Interviewer: The target is an MPN domain-containing protein from Verrucomicrobiota, possibly just one domain of it: MSTGSGRPHGLRDLPLEERPQERLERHGPTPLSDKELLAMLIRSGTAGRDVLALAEDLIREAGSLAGLLRWDVTDFQRIKGIGKIKALQLSTHVEIAKRMMGSERIRNAPLHDSRSVWEFLYPEVRSDSVERVWVLCLDRKNKLLRAEAVTSGTASGSLVHAREVFRPAIRHGASAVIIAHNHPSGDPSPSAADVRVTQKLQRAAEHLDIEFHDHVIIGEPESDPTGLGYYSFLENGMP

The starting design is a 69-residue minibinder: MEPYSPYAIVRQMRRAVRRYGRDNRRRIRAEFRRIFRRYGLSRAERVRMLRMLASLLGGDFNPDFYLDL

Structure prediction before any mutation:
Amino acid sequence: MSTGSGRPHGLRDLPLEERPQERLERHGPTPLSDKELLAMLIRSGTAGRDVLALAEDLIREAGSLAGLLRWDVTDFQRIKGIGKIKALQLSTHVEIAKRMMGSERIRNAPLHDSRSVWEFLYPEVRSDSVERVWVLCLDRKNKLLRAEAVTSGTASGSLVHAREVFRPAIRHGASAVIIAHNHPSGDPSPSAADVRVTQKLQRAAEHLDIEFHDHVIIGEPESDPTGLGYYSFLENGMP
Amino acid sequence: MEPYSPYAIVRQMRRAVRRYGRDNRRRIRAEFRRIFRRYGLSRAERVRMLRMLASLLGGDFNPDFYLDL
Repeated sequence: MSTGSGRPHGLRDLPLEERPQERLERHGPTPLSDKELLAMLIRSGTAGRDVLALAEDLIREAGSLAGLLRWDVTDFQRIKGIGKIKALQLSTHVEIAKRMMGSERIRNAPLHDSRSVWEFLYPEVRSDSVERVWVLCLDRKNKLLRAEAVTSGTASGSLVHAREVFRPAIRHGASAVIIAHNHPSGDPSPSAADVRVTQKLQRAAEHLDIEFHDHVIIGEPESDPTGLGYYSFLENGMP
Repeated sequence: MEPYSPYAIVRQMRRAVRRYGRDNRRRIRAEFRRIFRRYGLSRAERVRMLRMLASLLGGDFNPDFYLDL
């Protein structure tokens, strides 16, 4: 049926040596293309669509394989041929990948000073268009136990609630915290609200017997008048 | 010698102040001296750590008592 249908129609229409599963079994995962790897996760196509075509659409719409890290379930469902079940499965795979990446970063995080805090978080926030507050939970030896975003898109009223900031620290038995947040403008200069929140959190930490190490505002060197790309309350004194 | 780590150094200094109380300057000086030696701090680094500690501890802590260490 080659004339009425394009080739390949699905994985079974490919020569045995070209099928992603066969290539995976013979050569391992390394020589497989991005679309072949995604195809193995999707497993099957839908009516009228083969799985390699679906994988190619995903990569094209995301701009790259890495672009899928920003997608949620609804983004996956916009792709023709991906229903709710496949979208949930793909979202789960993305979350697993994020946790694998995050676990290695936490294990290896050298949070010795405010610059290293910026280096750790900048990749996480550089593309964010909203302010996001992060709590870095530390043990007694300043080893990172957990890095957790505690607010997202909250711009009004109360920037940060002490309850929300210290919940992960208490849950994970942290003896110290570093607070950080980004300014989407890239200018890390503290606002008056940032100063007030920092003082509030420092007092709350004292009552909880959790050491407050620093509050680091994450920006970009090009947008920072000082050229550093971050502002550390510890290094500049609490206003 | 331990690698340079401002967060670790300031944390140890803060714990020493909490352990002995701000008024026990003799014991605090001894502990700060041990910490500075452990990390091999230059004079400029010692001053910087003391200023950072003062920022964390607030009004009743006077770093000037320790600048000669």

How does it sit?

Designer: The structures are models, and every effect on binding comes from computation rather than experiment. On the binder's first helix, Y7 lies among the target's H112, D113, V117, I178, D214 and L234, with P6 against D113. R11 and R15 form salt bridges to target E211. From the third helix, M52 and L56 rest on target L234, while R48 pairs with E235.

Interviewer: After Y7F, how well does it bind?

Designer: Better, the model predicts. Losing the hydroxyl removes hydrogen bonds to target D214 and the S114 backbone, but the ring keeps its packing and backbone hydrogen bond with H112, and adds L111. This partly greasy pocket seems to prefer a plain ring. The Y7F design becomes the incumbent.

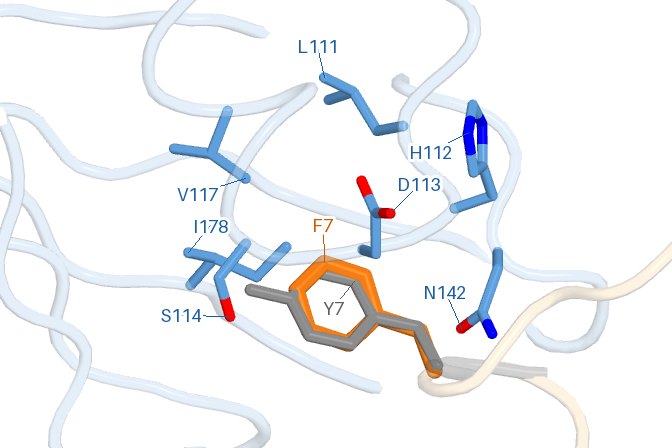
Y7F near target L111, H112, V117 and I178, with the old side chain gray, the new orange and target residues blue. These views use one predicted model apiece and draw its polar contacts as dashes; only those that persist from model to model count as bonds in the text.

Interviewer: If I dropped P6A, would I miss a better binder?

Designer: No, predicted binding falls sharply. Proline rested against target D113; with alanine, no reliable bound arrangement emerges. Proline's rigidity may shape the start of the first helix.

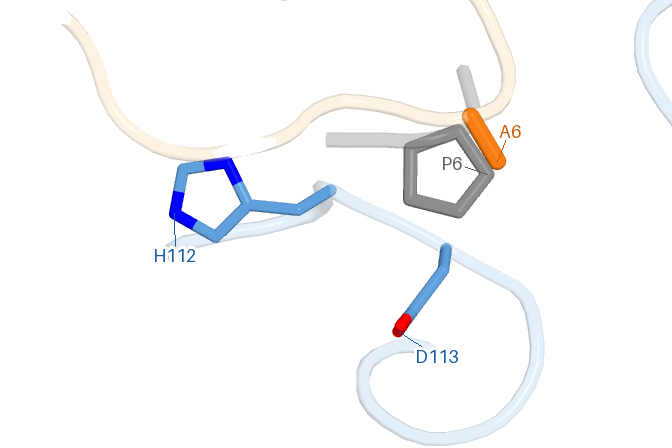
P6A beside target H112 and D113.

Interviewer: How should F7Y/R14M/S55F rank against the incumbent?

Designer: Far below in predicted binding, with no dependable placement. The edits restore the hydroxyl, remove an arginine that hydrogen-bonded to the target's F212 backbone, and put bulk where serine met G237. Their shares can't be separated.

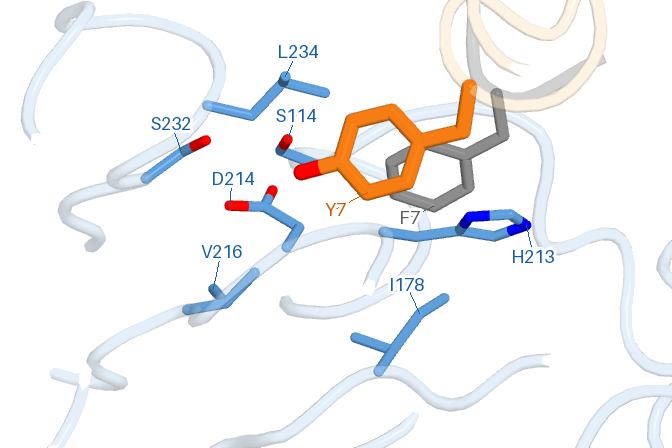
F7Y laid onto the earlier design's pose, near target S114, I178, D214 and L234.

Interviewer: Is the interaction likely to be reinforced by A8L/R11S/M52L?

Designer: Yes, likely reinforced. Binder L8 packs against target K141 and N142, where alanine only grazed N142. S11 trades arginine's broad polar network for a hydrogen bond to E211, and L52 keeps methionine's contacts with L234 and E235. Closer packing may outweigh the lost network, though no single edit can take credit. All three carry forward.

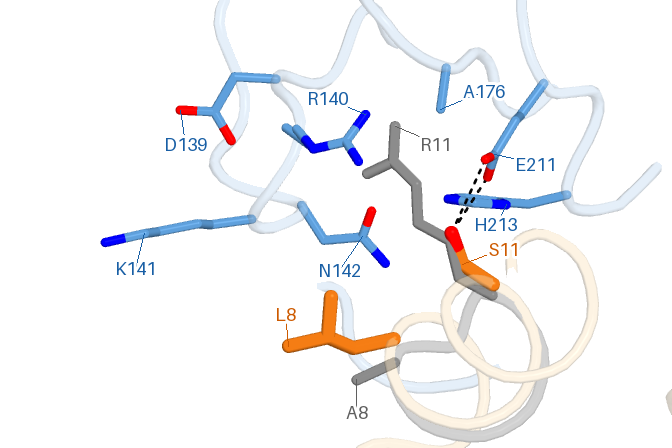
R11S and A8L near target R140, K141, N142 and E211.

Interviewer: Say what S5N does to the interaction.

Designer: Nothing notable is predicted. Either small polar residue in this binder loop leans on target H112. The incumbent stays.

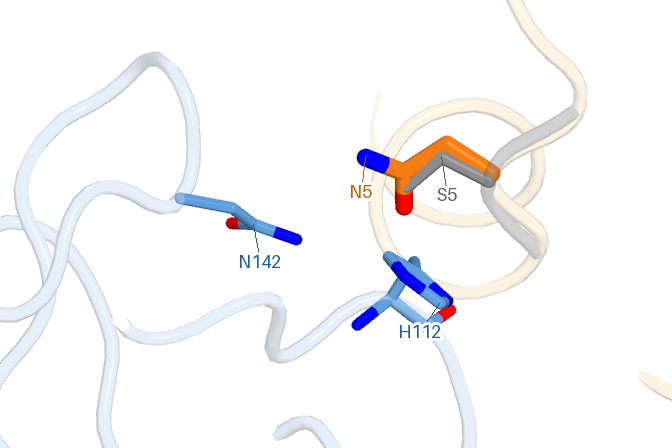
S5N beside target H112 and N142.

Interviewer: How well does it bind after P6A/R48E/L52A?

Designer: Probably far less well. The binder shifts to a different pose, and these positions lose their contacts with target D113, L234 and E235. Glutamate could repel E235, which arginine attracted, but P6A alone has already caused a large predicted loss.

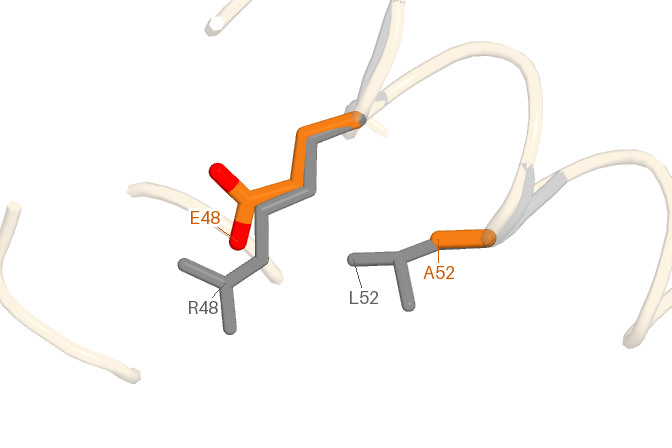
L52A and R48E, with the old binder laid onto the new pose and no target residue close enough to draw.

Interviewer: Would skipping Y4F/L8P/L56Q mean missing a better binder?

Designer: No, binding is expected to decline steeply. Position 4 still only brushes target H112, P8 gives up leucine's packing on K141 and N142, and Q56 loses M238. Binder F7 also loses its backbone hydrogen bond to H112. Proline may distort the helix there, but it isn't isolated.

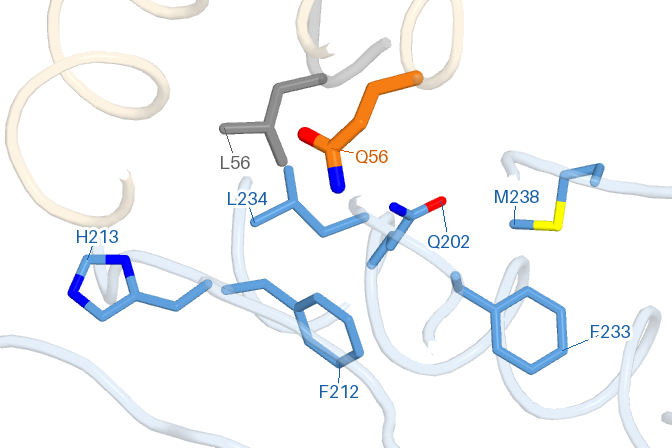
L56Q near target F212, H213, L234 and M238.

Interviewer: Where does Y4V rank?

Designer: Far below the incumbent, by prediction. Both side chains merely skim target H112, and binder S5 even gains a hydrogen bond to that residue's backbone. The contacts don't explain the drop.

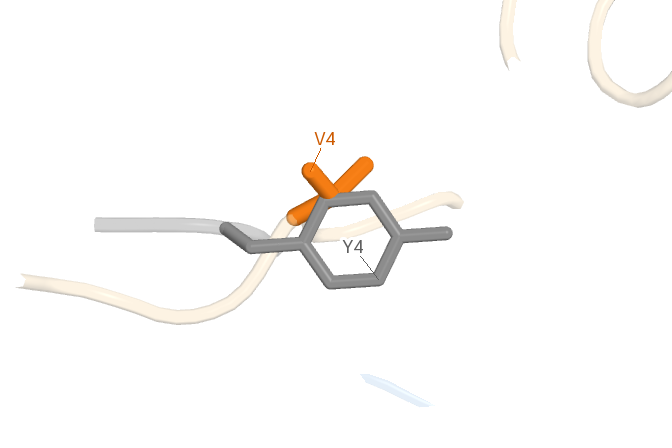
Y4V, with no target residue close enough to draw.

Interviewer: Is L56A likely to reinforce the interaction?

Designer: Yes, it likely does. Alanine makes only glancing contact with target L234 and M238, where leucine packed, and binder R15 loses both its salt bridge to E211 and its proximity to the like-charged R140. Meanwhile P6 gains packing on H112, F7 on L111 and S11 on E211. Less bulk may let the first helix settle in. This is the new incumbent.

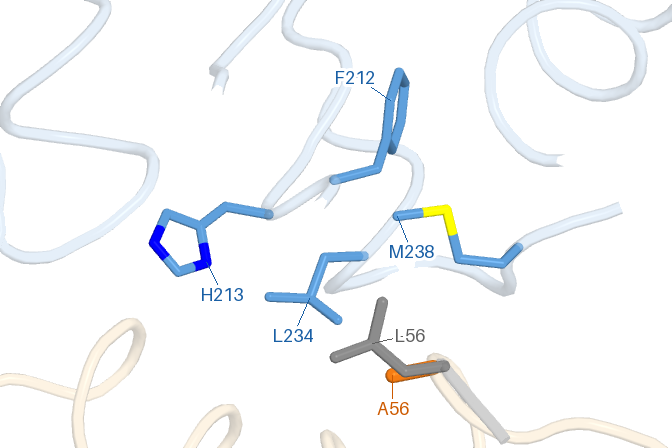
L56A near target F212, H213, L234 and M238.

Interviewer: What does S42D do?

Designer: The modelled interaction holds. Neither residue in this binder loop keeps contact with the target. Binder R15 regains its salt bridge to E211 without evident benefit, and the edit isn't kept.

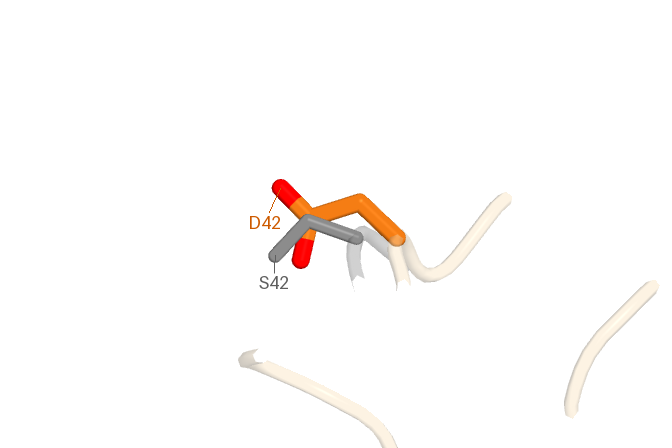
S42D, with no target residue near enough to show.

Interviewer: And how is binding after R25P/E45Q/F65L?

Designer: Probably about as good as before. These positions, in the binder's second helix, third helix and tail, have no lasting target contact either way. The incumbent stands.

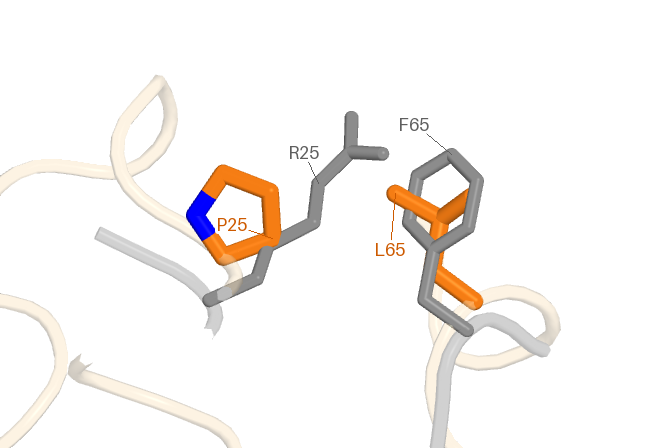
R25P and F65L, with no target residue within drawing range.

Interviewer: Suppose I pass over P6A on this incumbent. Do I miss a better binder?

Designer: No, predicted binding declines, though less drastically than before. Alanine forms a backbone hydrogen bond with target H112 but loses proline's packing on H112 and D113, and binder L8 comes away from K141 and N142. That again suggests proline positions the helix.

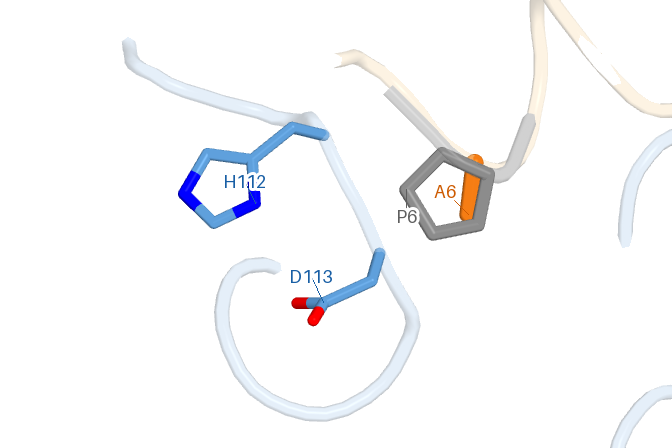
P6A next to target H112 and D113.

Interviewer: How does E45Q alone rank?

Designer: Level with the incumbent in the predictions, so it isn't adopted. Charged or neutral, this third-helix residue doesn't engage the target.

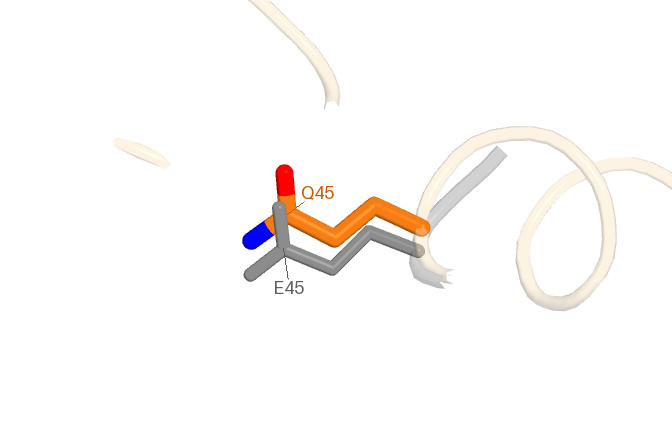
E45Q, with no target residue close enough to appear.

Interviewer: Is L52I likely to strengthen the interaction?

Designer: No, it likely undermines it badly. Isoleucine keeps target L234 but loses E235, and binder S55 loses its hydrogen bond to the L234 backbone. Methionine and leucine both reach E235, so branching next to the backbone may fit poorly against this target helix.

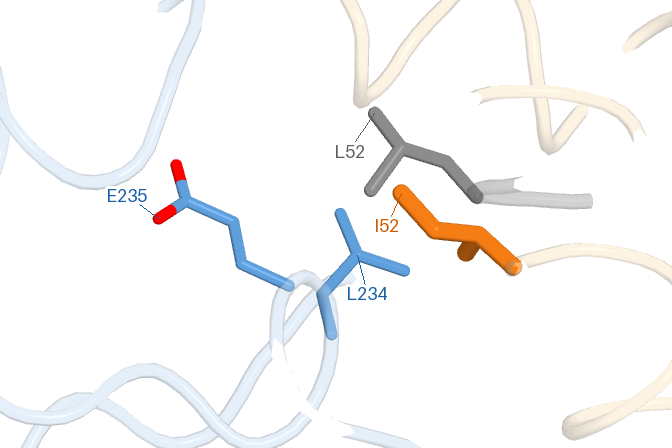
L52I against target L234 and E235.

Interviewer: Say what F7S does.

Designer: It greatly loosens the predicted interaction, leaving no convincing pose. Serine is presumably too small and polar to fill the pocket that phenylalanine occupied between target L111, V117, I178 and L234.

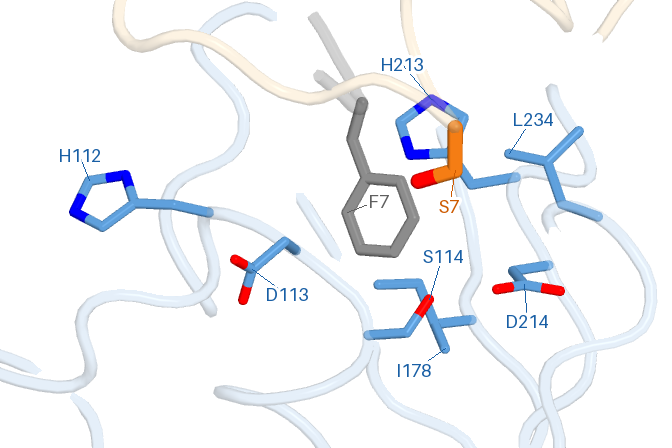
F7S near target H112, I178, D214 and L234.

Interviewer: After S5P/F7L/L8F, how well does it bind?

Designer: Probably much less well, and the model can't place it with confidence. The edits stiffen the loop beside target H112, remove the pocket's ring and add bulk by K141 and N142. Any could contribute.

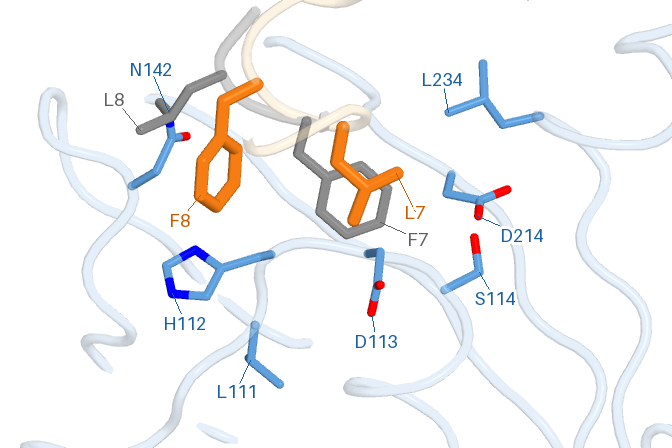
F7L and L8F near target L111, H112, N142 and L234.

Interviewer: Would leaving out F7L alone cost me a better binder?

Designer: No, it is predicted to bind less well. Leucine keeps the backbone hydrogen bond to target H112 and packs on H112 and D113, but loses the rest of the pocket, including V117, I178 and L234. Hydrophobicity apparently isn't enough without the ring's reach.

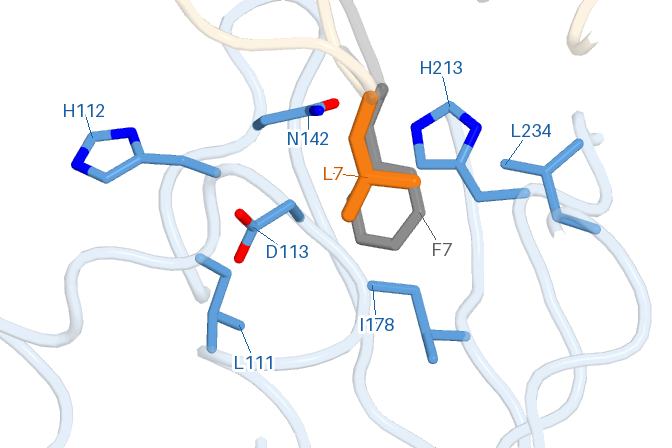
F7L near target H112, D113, I178 and L234.

Interviewer: Which design comes out best overall?

Designer: The one carrying Y7F/A8L/R11S/M52L/L56A, predicted to bind far better than the start, with a confidently modelled interface: MEPYSPFLIVSQMRRAVRRYGRDNRRRIRAEFRRIFRRYGLSRAERVRMLRLLASALGGDFNPDFYLDL

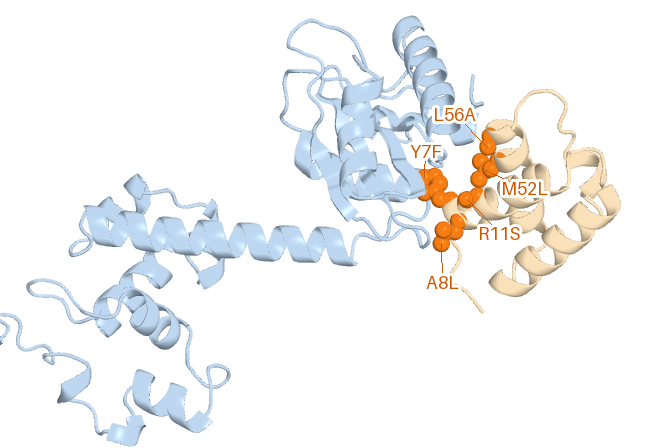
The final complex, with the target pale blue, the binder pale orange and side chains changed from the start as orange spheres.

Interviewer: So what does this target want from a binder?

Designer: The predictions favor phenylalanine at binder position 7, filling the pocket around target L111, V117, I178 and L234 and pairing its backbone with H112, preceded by proline at 6. L8 against K141 and N142 and a small S11 by E211 are favored as part of a set with L52. Binder R14 and R48 supply salt bridges to E211 and E235, though neither is tested alone. Along the target's L234 helix, the models favor leucine at 52, a hydrogen-bonding serine at 55 and little bulk at 56.

They argue against tyrosine, leucine or serine at 7, alanine at 6, isoleucine at 52 and, for unclear reasons, valine at 4. The edits tried away from the interface make little predicted difference.